A helical minibinder against a short-chain dehydrogenase

A lone cysteine sits among leucines, isoleucines and valines on a largely helical surface, with charged side chains around the nonpolar ones. This site belongs to a short-chain dehydrogenase from Gammaproteobacteria, of which the sequence here may be one domain, and its partner is a 79-residue minibinder. All structures and binding changes described here are computed, and none is measured.

Target sequence: MTRYIPITGIDCTVASLLIDTEAPLDVLHETAAYRIRAATQLLENVATGEGIHSELARALVVSLRDGCDLLDVVGRRLQAQVLSA

Starting binder: SSAIKKEVLNLAVEFFSALADASPGEVSKVQEKFRPRLVELYRRVARTEEERRLLEEALKSEPGVAQIGIYALLIIARQ

Predicted structure:
Amino acid sequence: MTRYIPITGIDCTVASLLIDTEAPLDVLHETAAYRIRAATQLLENVATGEGIHSELARALVVSLRDGCDLLDVVGRRLQAQVLSA
Amino acid sequence: SSAIKKEVLNLAVEFFSALADASPGEVSKVQEKFRPRLVELYRRVARTEEERRLLEEALKSEPGVAQIGIYALLIIARQ
Repeated sequence: MTRYIPITGIDCTVASLLIDTEAPLDVLHETAAYRIRAATQLLENVATGEGIHSELARALVVSLRDGCDLLDVVGRRLQAQVLSA
Repeated sequence: SSAIKKEVLNLAVEFFSALADASPGEVSKVQEKFRPRLVELYRRVARTEEERRLLEEALKSEPGVAQIGIYALLIIARQ
């Protein structure tokens, strides 16, 4: 696994933000959880009937994509641990 | 309709909250628990061939379950 991989919440052709895949596993996981909780708390407010418009959807996607990218790194590292055991 | 959009929002909140609350070893279990519900709801909102193709791509891997939730939110935001 490449040490530094792009984070994809910002959909840009040139990546300026990278995940350090060698960071402590708990840090990667906590960062992912934080990004996702921020998005879900905001979604709960709009789910009460106000709906969601494209600008809000884009902001939520940034946090959710970042969180999912981090969880993917966590999952790949856990799988590598199982395979090497 | 407005009803399906609310279903998507509620499922997304439920799924992503469960992901955020999961320990590292539990993430795969959460994704597998929500997979059939996310797939079913996505198919109800997807309208274009491109949207259907995105589902097929997401189903090729375990992390792709979260992408289904994200894509469903984007679809209803445009409607």

The starting binder presents its first and fourth helices to the target. The first lies against the target's Ile36, Arg37 and Leu43, while the fourth covers the stretch from Val61 to Asp72, including the cysteine, Cys68. Every mutation is made in the binder, on the best design so far.

Trial 1 introduces p.Ala66Val, which is classed as reducing predicted affinity. Ala66, in the fourth helix, rests on the target's Cys68. The variant cannot be placed on the target with confidence, so its contacts are unknown, but a branched valine may be too bulky where a methyl group fits.

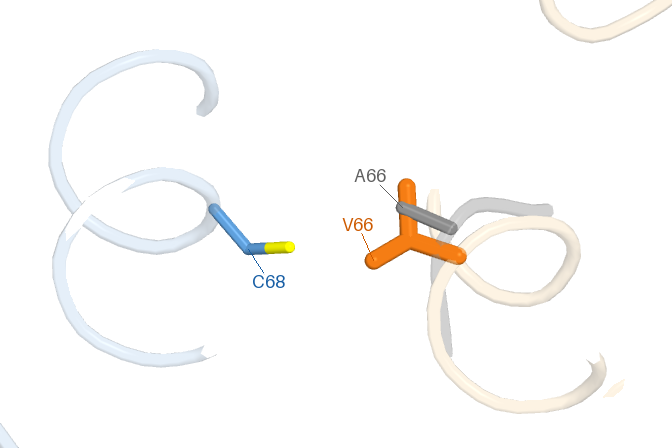
The p.Ala66Val mutation beside the target's Cys68, with the old side chain in gray, the new one in orange and target residues in blue. Here and below, any dashes link polar atoms that lie close in one sampled model; the text goes by what most predictions agree on, which may be fewer bonds.

In trial 2, p.Phe16Ala seems to disfavor complex formation relative to the best design so far. The ring of Phe16 reaches from the first helix to the target's Ile36 and Leu64. Alanine yields no reliable binding arrangement, plausibly because it leaves that nonpolar space unfilled.

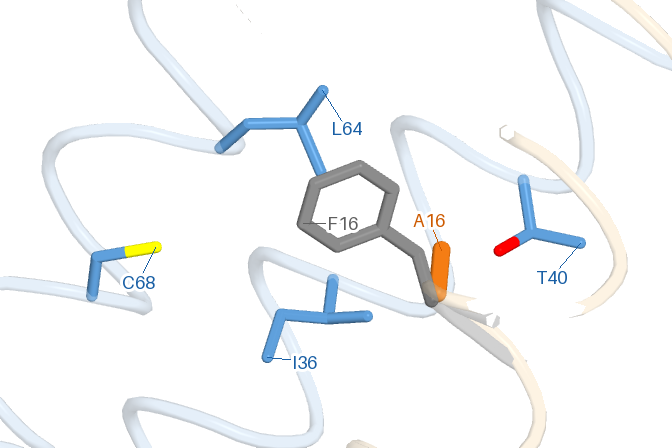
The p.Phe16Ala mutation with the target's Ile36, Thr40, Leu64 and Cys68.

Trial 3 combines p.Lys6Ile and p.Leu19Tyr, and the variant performs worse in prediction than the best design so far. Both positions lie in the first helix, where Lys6 grazes the target's Ala47 and Leu19 nestles against its Leu71. One mutation removes a charge and the other adds a large ring with a hydroxyl. The resulting complex is uncertain, and their effects cannot be separated.

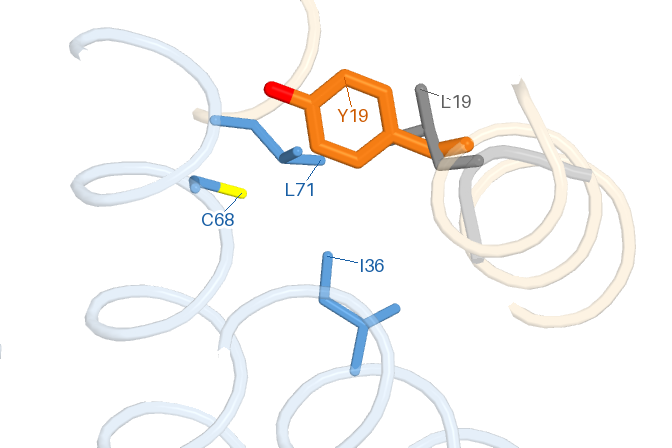
The p.Leu19Tyr mutation with the target's Ile36, Cys68 and Leu71.

What p.Pro63Arg does in trial 4 is reduce predicted binding. Pro63, in the fourth helix, lies against the target's Asp72. Arginine could in principle pair with that carboxylate, yet no dependable complex emerges. The compact, rigid proline may matter more here than a complementary charge.

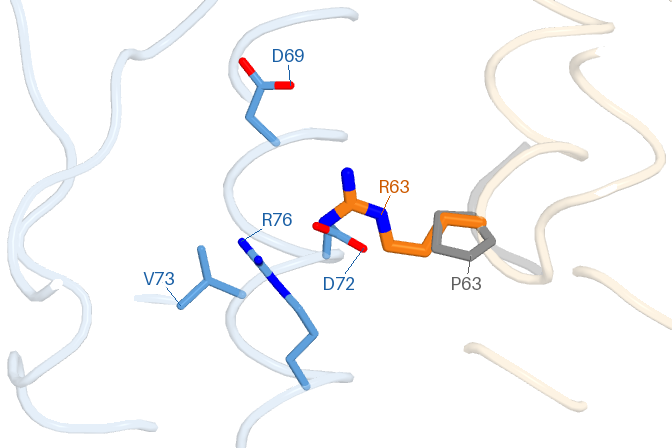
The p.Pro63Arg variant laid onto the earlier design's pose, with the target's Asp69, Asp72, Val73 and Arg76.

In this binder, the mutation of trial 5, p.Ala77Ile, lowers expected binding. Ala77, near the end of the fourth helix, lightly brushes the target's Ile52, Ser54 and Ala57. With isoleucine the binder's position becomes uncertain, which suggests that light contact need not mean spare room.

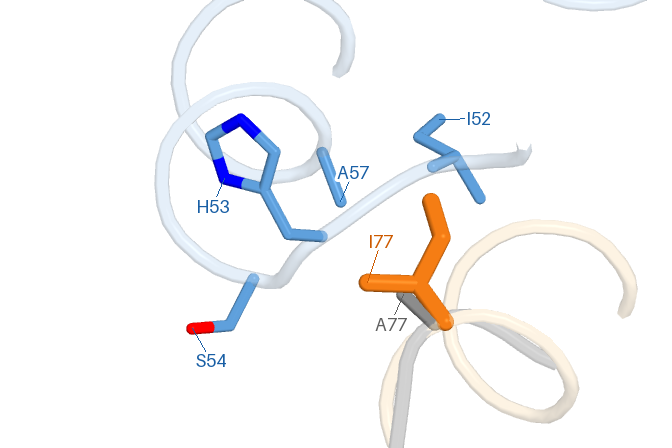
The p.Ala77Ile variant laid onto the earlier design's pose, with the target's Ile52, His53, Ser54 and Ala57.

The p.Ala20Ser mutant of trial 6 is classified as affinity-reducing in prediction. Ala20, late in the first helix, fits against the target's Ile36 and Arg37 and makes a backbone hydrogen bond to the arginine. The serine variant finds no clear placement. Its hydroxyl may be costly to bury in a snug, mostly nonpolar contact.

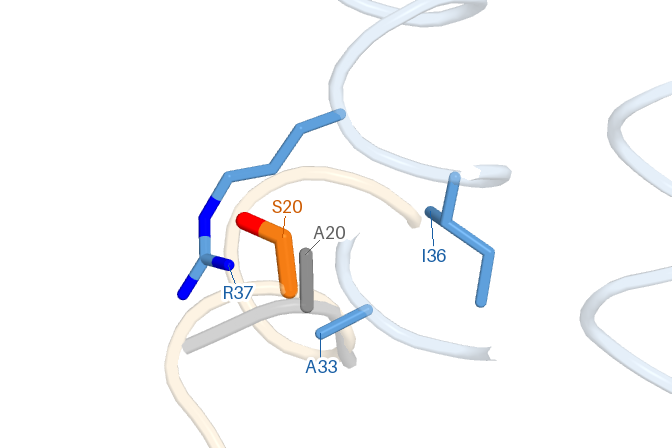
The p.Ala20Ser variant laid onto the earlier design's pose, with the target's Ala33, Ile36 and Arg37.

In trial 7, p.Ile76Met seems to leave complex formation about as favorable as for the best design so far. Ile76, in the fourth helix, leans on the target's Ile52, whereas Met76 only skims its Ile36, and the binder sits differently. The tie therefore does not show that the two side chains do the same job, and the mutation is not kept.

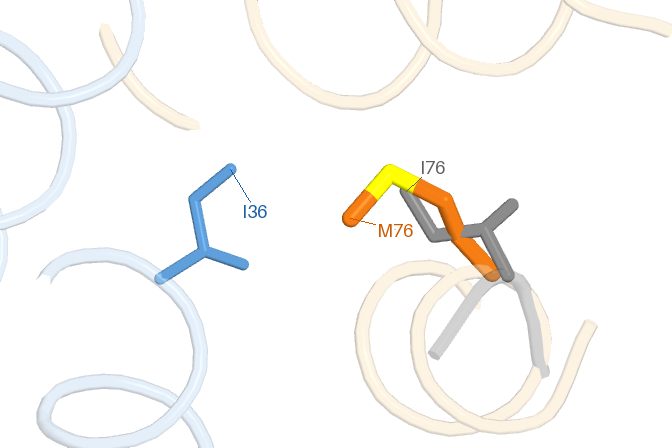
The p.Ile76Met mutation with the old binder laid onto the new pose, beside the target's Ile36.

The p.Lys6Leu variant of trial 8 performs worse in the modelled complex than the best design so far. Lysine's faint contact with the target's Ala47 does little to explain this, and the leucine variant has no trustworthy placement to inspect. Both nonpolar replacements at position 6 have now appeared in poorer designs, so a polar side chain may suit this edge of the interface.

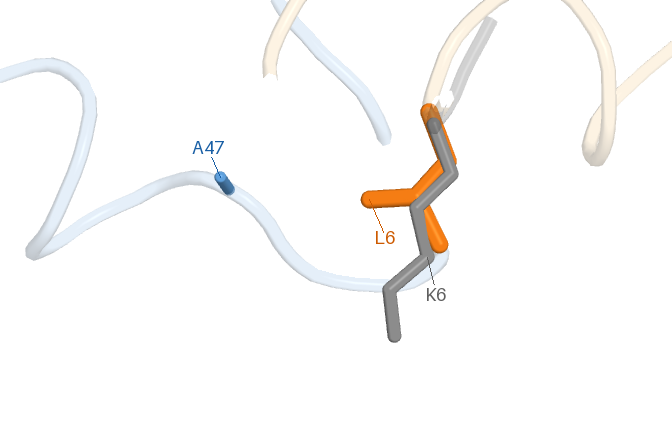
The p.Lys6Leu mutation beside the target's Ala47.

Trial 9 pairs p.Phe16Val with p.Asp21Gln, and their joint effect is to weaken predicted binding. Valine offers less surface than Phe16 to the target's Ile36 and Leu64, and neutral glutamine cannot reproduce the salt bridge from the binder's Asp21, in the first helix, to the target's Arg37. Either could account for the decline, as the complex is too uncertain to interpret.

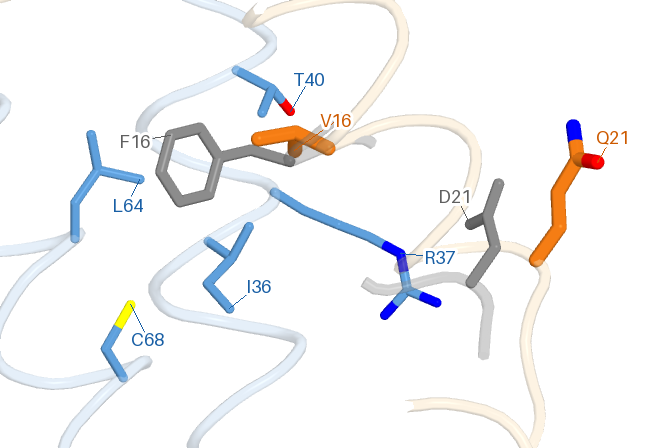
The p.Phe16Val and p.Asp21Gln variant laid onto the earlier design's pose, with the target's Ile36, Arg37, Thr40, Leu64 and Cys68.

In trial 10, p.Ala22Leu greatly boosts predicted binding. Position 22 lies in the loop after the first helix, and both alanine and leucine make a backbone hydrogen bond to the target's His29. The new contact is elsewhere, between the binder's Leu74 and the target's Arg58. Leucine may steady the loop and help seat the whole binder, although the local contacts do not explain so large a gain. This variant becomes the best design so far.

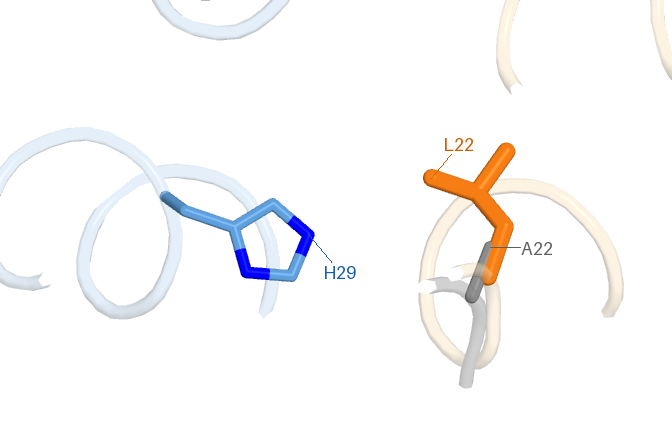
The p.Ala22Leu mutation beside the target's His29.

Trial 11 makes p.Phe16Ser, which is classed as strongly reducing predicted affinity. In the current design, Phe16 contacts the target's Cys68 as well as Ile36 and Leu64. Small, polar serine gives no convincing complex, consistent with a need to fill this hydrophobic patch.

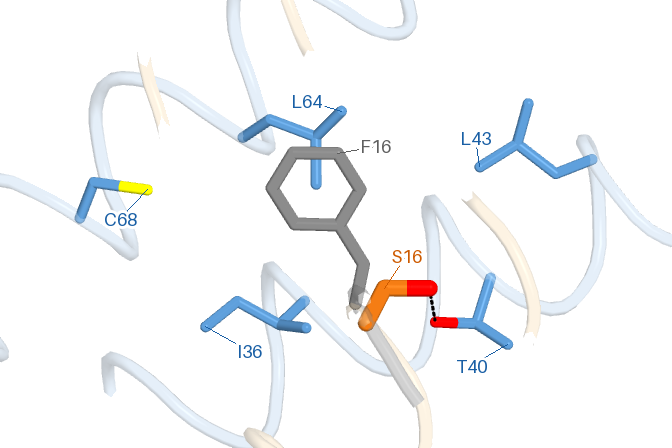
The p.Phe16Ser mutation with the target's Ile36, Thr40, Leu43, Leu64 and Cys68.

Relative to the best design so far, p.Phe16Tyr in trial 12 seems to disfavor complex formation markedly. Tyrosine keeps the contacts with the target's Ile36 and Leu64 but loses Cys68, and the binder's Leu74 parts from the target's Arg58. The added hydroxyl probably fits poorly in these nonpolar surroundings. Size alone is evidently not enough at position 16.

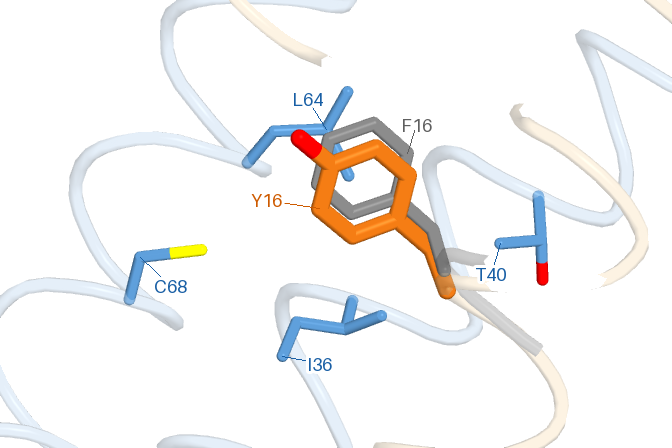
The p.Phe16Tyr mutation with the target's Ile36, Thr40, Leu64 and Cys68.

In trial 13, the p.Val13Ile variant is predicted to perform better than the best design so far. Both side chains reach from the first helix to the target's Leu43 and Glu44. Isoleucine keeps valine's branching and adds a carbon, which probably fills the same space more completely. It is carried forward with Leu22.

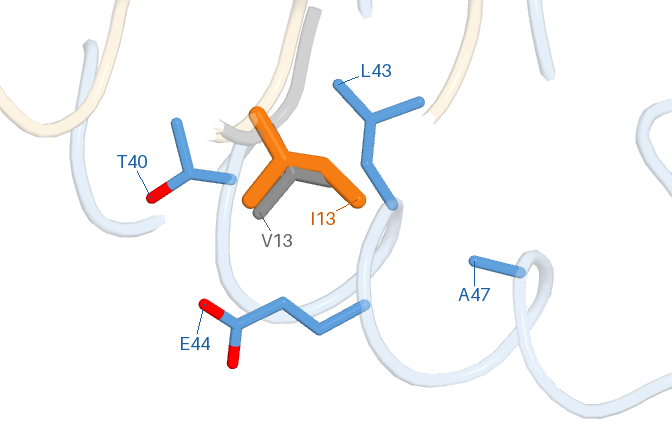
The p.Val13Ile mutation with the target's Thr40, Leu43, Glu44 and Ala47.

What p.Ala66Pro does in trial 14 is sharply reduce expected binding. Proline still meets the target's Cys68, as alanine does, but the binder's Val27 loses contact with the target's Leu71. Proline lacks a backbone amide hydrogen and may distort the fourth helix. Like valine, it is bulkier than alanine and less suited to a helix.

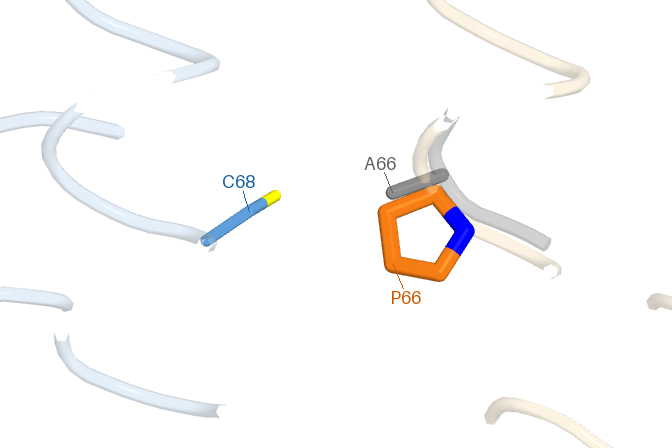
The p.Ala66Pro mutation beside the target's Cys68.

In this binder, p.Glu40Ser, tested in trial 15, substantially weakens predicted binding. Position 40 is in the second helix, and neither residue has a lasting contact with the target, so the interface offers no explanation. Serine's lower helix propensity or the lost charge may affect the binder's own fold.

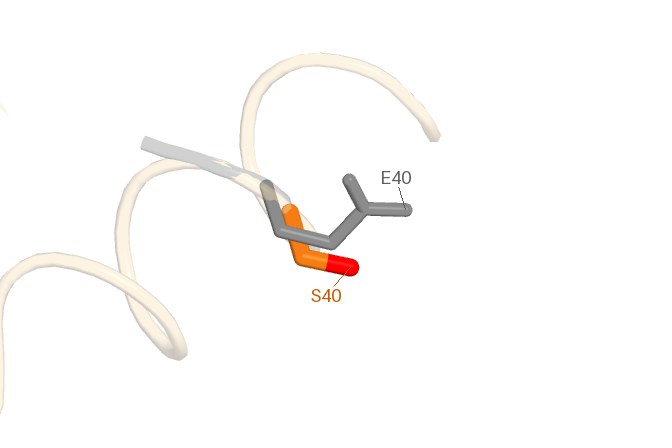
The p.Glu40Ser mutation, with no target residue near enough to be drawn.

The double mutant of trial 16, p.Lys6Arg with p.Ile70Leu, is classified as strongly affinity-reducing in prediction. By this stage the binder's Lys6 forms a hydrogen bond to the backbone of the target's Ala47, a residue that arginine merely grazes. Leu70, in the fourth helix, retains isoleucine's contacts with the target's Val61, Leu64 and Arg65. The lost bond is a plausible cause, but neither mutation is tested alone.

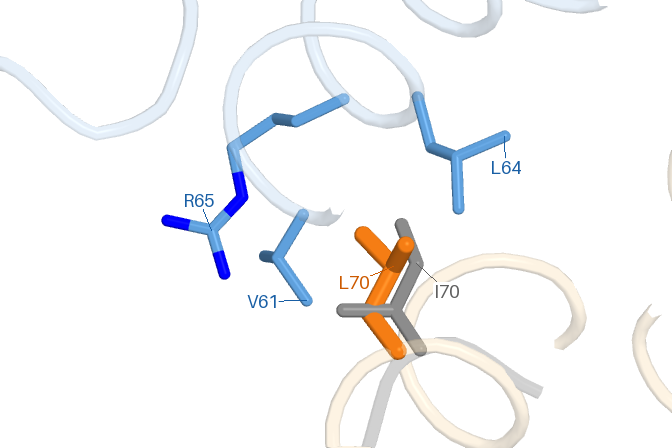
The p.Ile70Leu mutation with the target's Val61, Leu64 and Arg65.

In trial 17, p.Leu74Glu seems to make complex formation far less favorable than for the best design so far. Leu74, in the fourth helix, covers the target's Ala57, Arg58 and Val61, whereas the glutamate variant has no well-defined place on the target. Despite the nearby arginine, this patch appears to reward hydrocarbon packing over a negative charge.

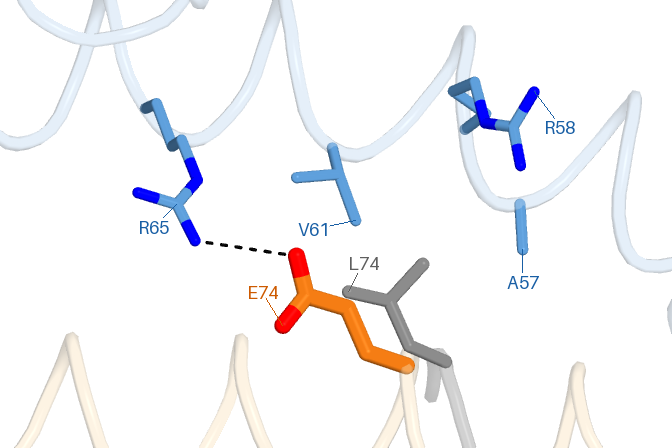
The p.Leu74Glu mutation with the target's Ala57, Arg58, Val61 and Arg65.

Trial 18 joins p.Gln31Tyr to p.Ile70Leu, and the variant is predicted to perform better than the best design so far. Gln31, in the second helix, has no persistent target contact, but Tyr31 forms a hydrogen bond to the target's Asp72. Leu70 again meets the target's Val61, Leu64 and Arg65. Elsewhere the binder's Leu22 gains contact with the target's Leu71 as Val27 loses it, Leu9 leaves the target's Ile52, and Ala20 loses its backbone bond to the target's Arg37. The tyrosine bond is an attractive explanation, but the gain belongs to the pair, and both are kept. That Leu70 is tolerated here casts further suspicion on Arg6 in trial 16.

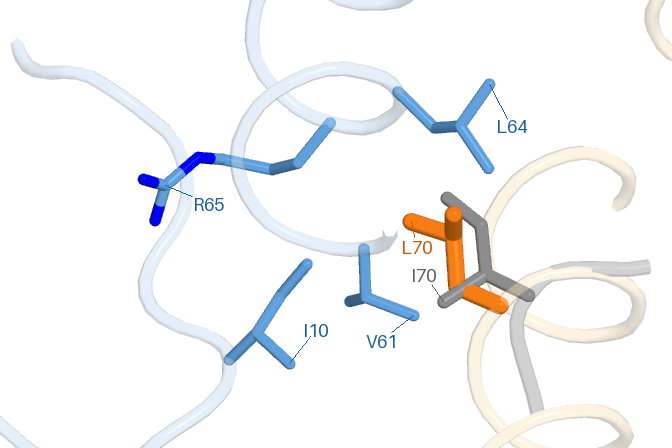
The p.Ile70Leu mutation with the target's Ile10, Val61, Leu64 and Arg65.

The best design overall carries p.Val13Ile, p.Ala22Leu, p.Gln31Tyr and p.Ile70Leu. It is predicted to bind far better than the starting binder, and its interface is modelled with confidence.

Final binder: SSAIKKEVLNLAIEFFSALADLSPGEVSKVYEKFRPRLVELYRRVARTEEERRLLEEALKSEPGVAQIGLYALLIIARQ

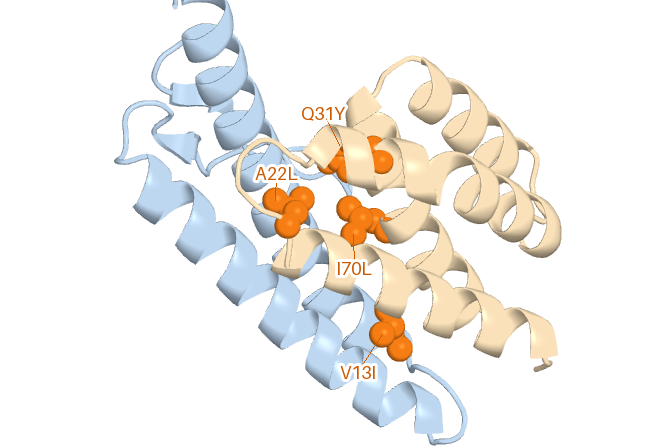
The whole final complex, with the target in pale blue, the binder in pale orange and the side chains that differ from the start as orange spheres.

For this target, the predictions favor a closely fitted nonpolar core. The binder needs phenylalanine at 16 against the target's Leu64 and Cys68, does better with isoleucine at 13 against Leu43 and Glu44, and prefers leucine at 74 over Ala57, Arg58 and Val61. An aliphatic side chain at 70 completes this core, and leucine is favored at loop position 22, beside the target's His29 and Leu71. Alanine suits the binder's positions 20, 66 and 77, and proline suits 63.

Around the core, the favored design pairs its Asp21 with the target's Arg37 and its Tyr31 with the target's Asp72, though neither interaction is tested in isolation, and it retains Lys6 and Glu40. The predictions argue against shrinking the ring at 16, adding a hydroxyl at 16 or 20, enlarging the alanines at 66 and 77, and putting a charge at 63 or 74 merely because an opposite charge lies nearby.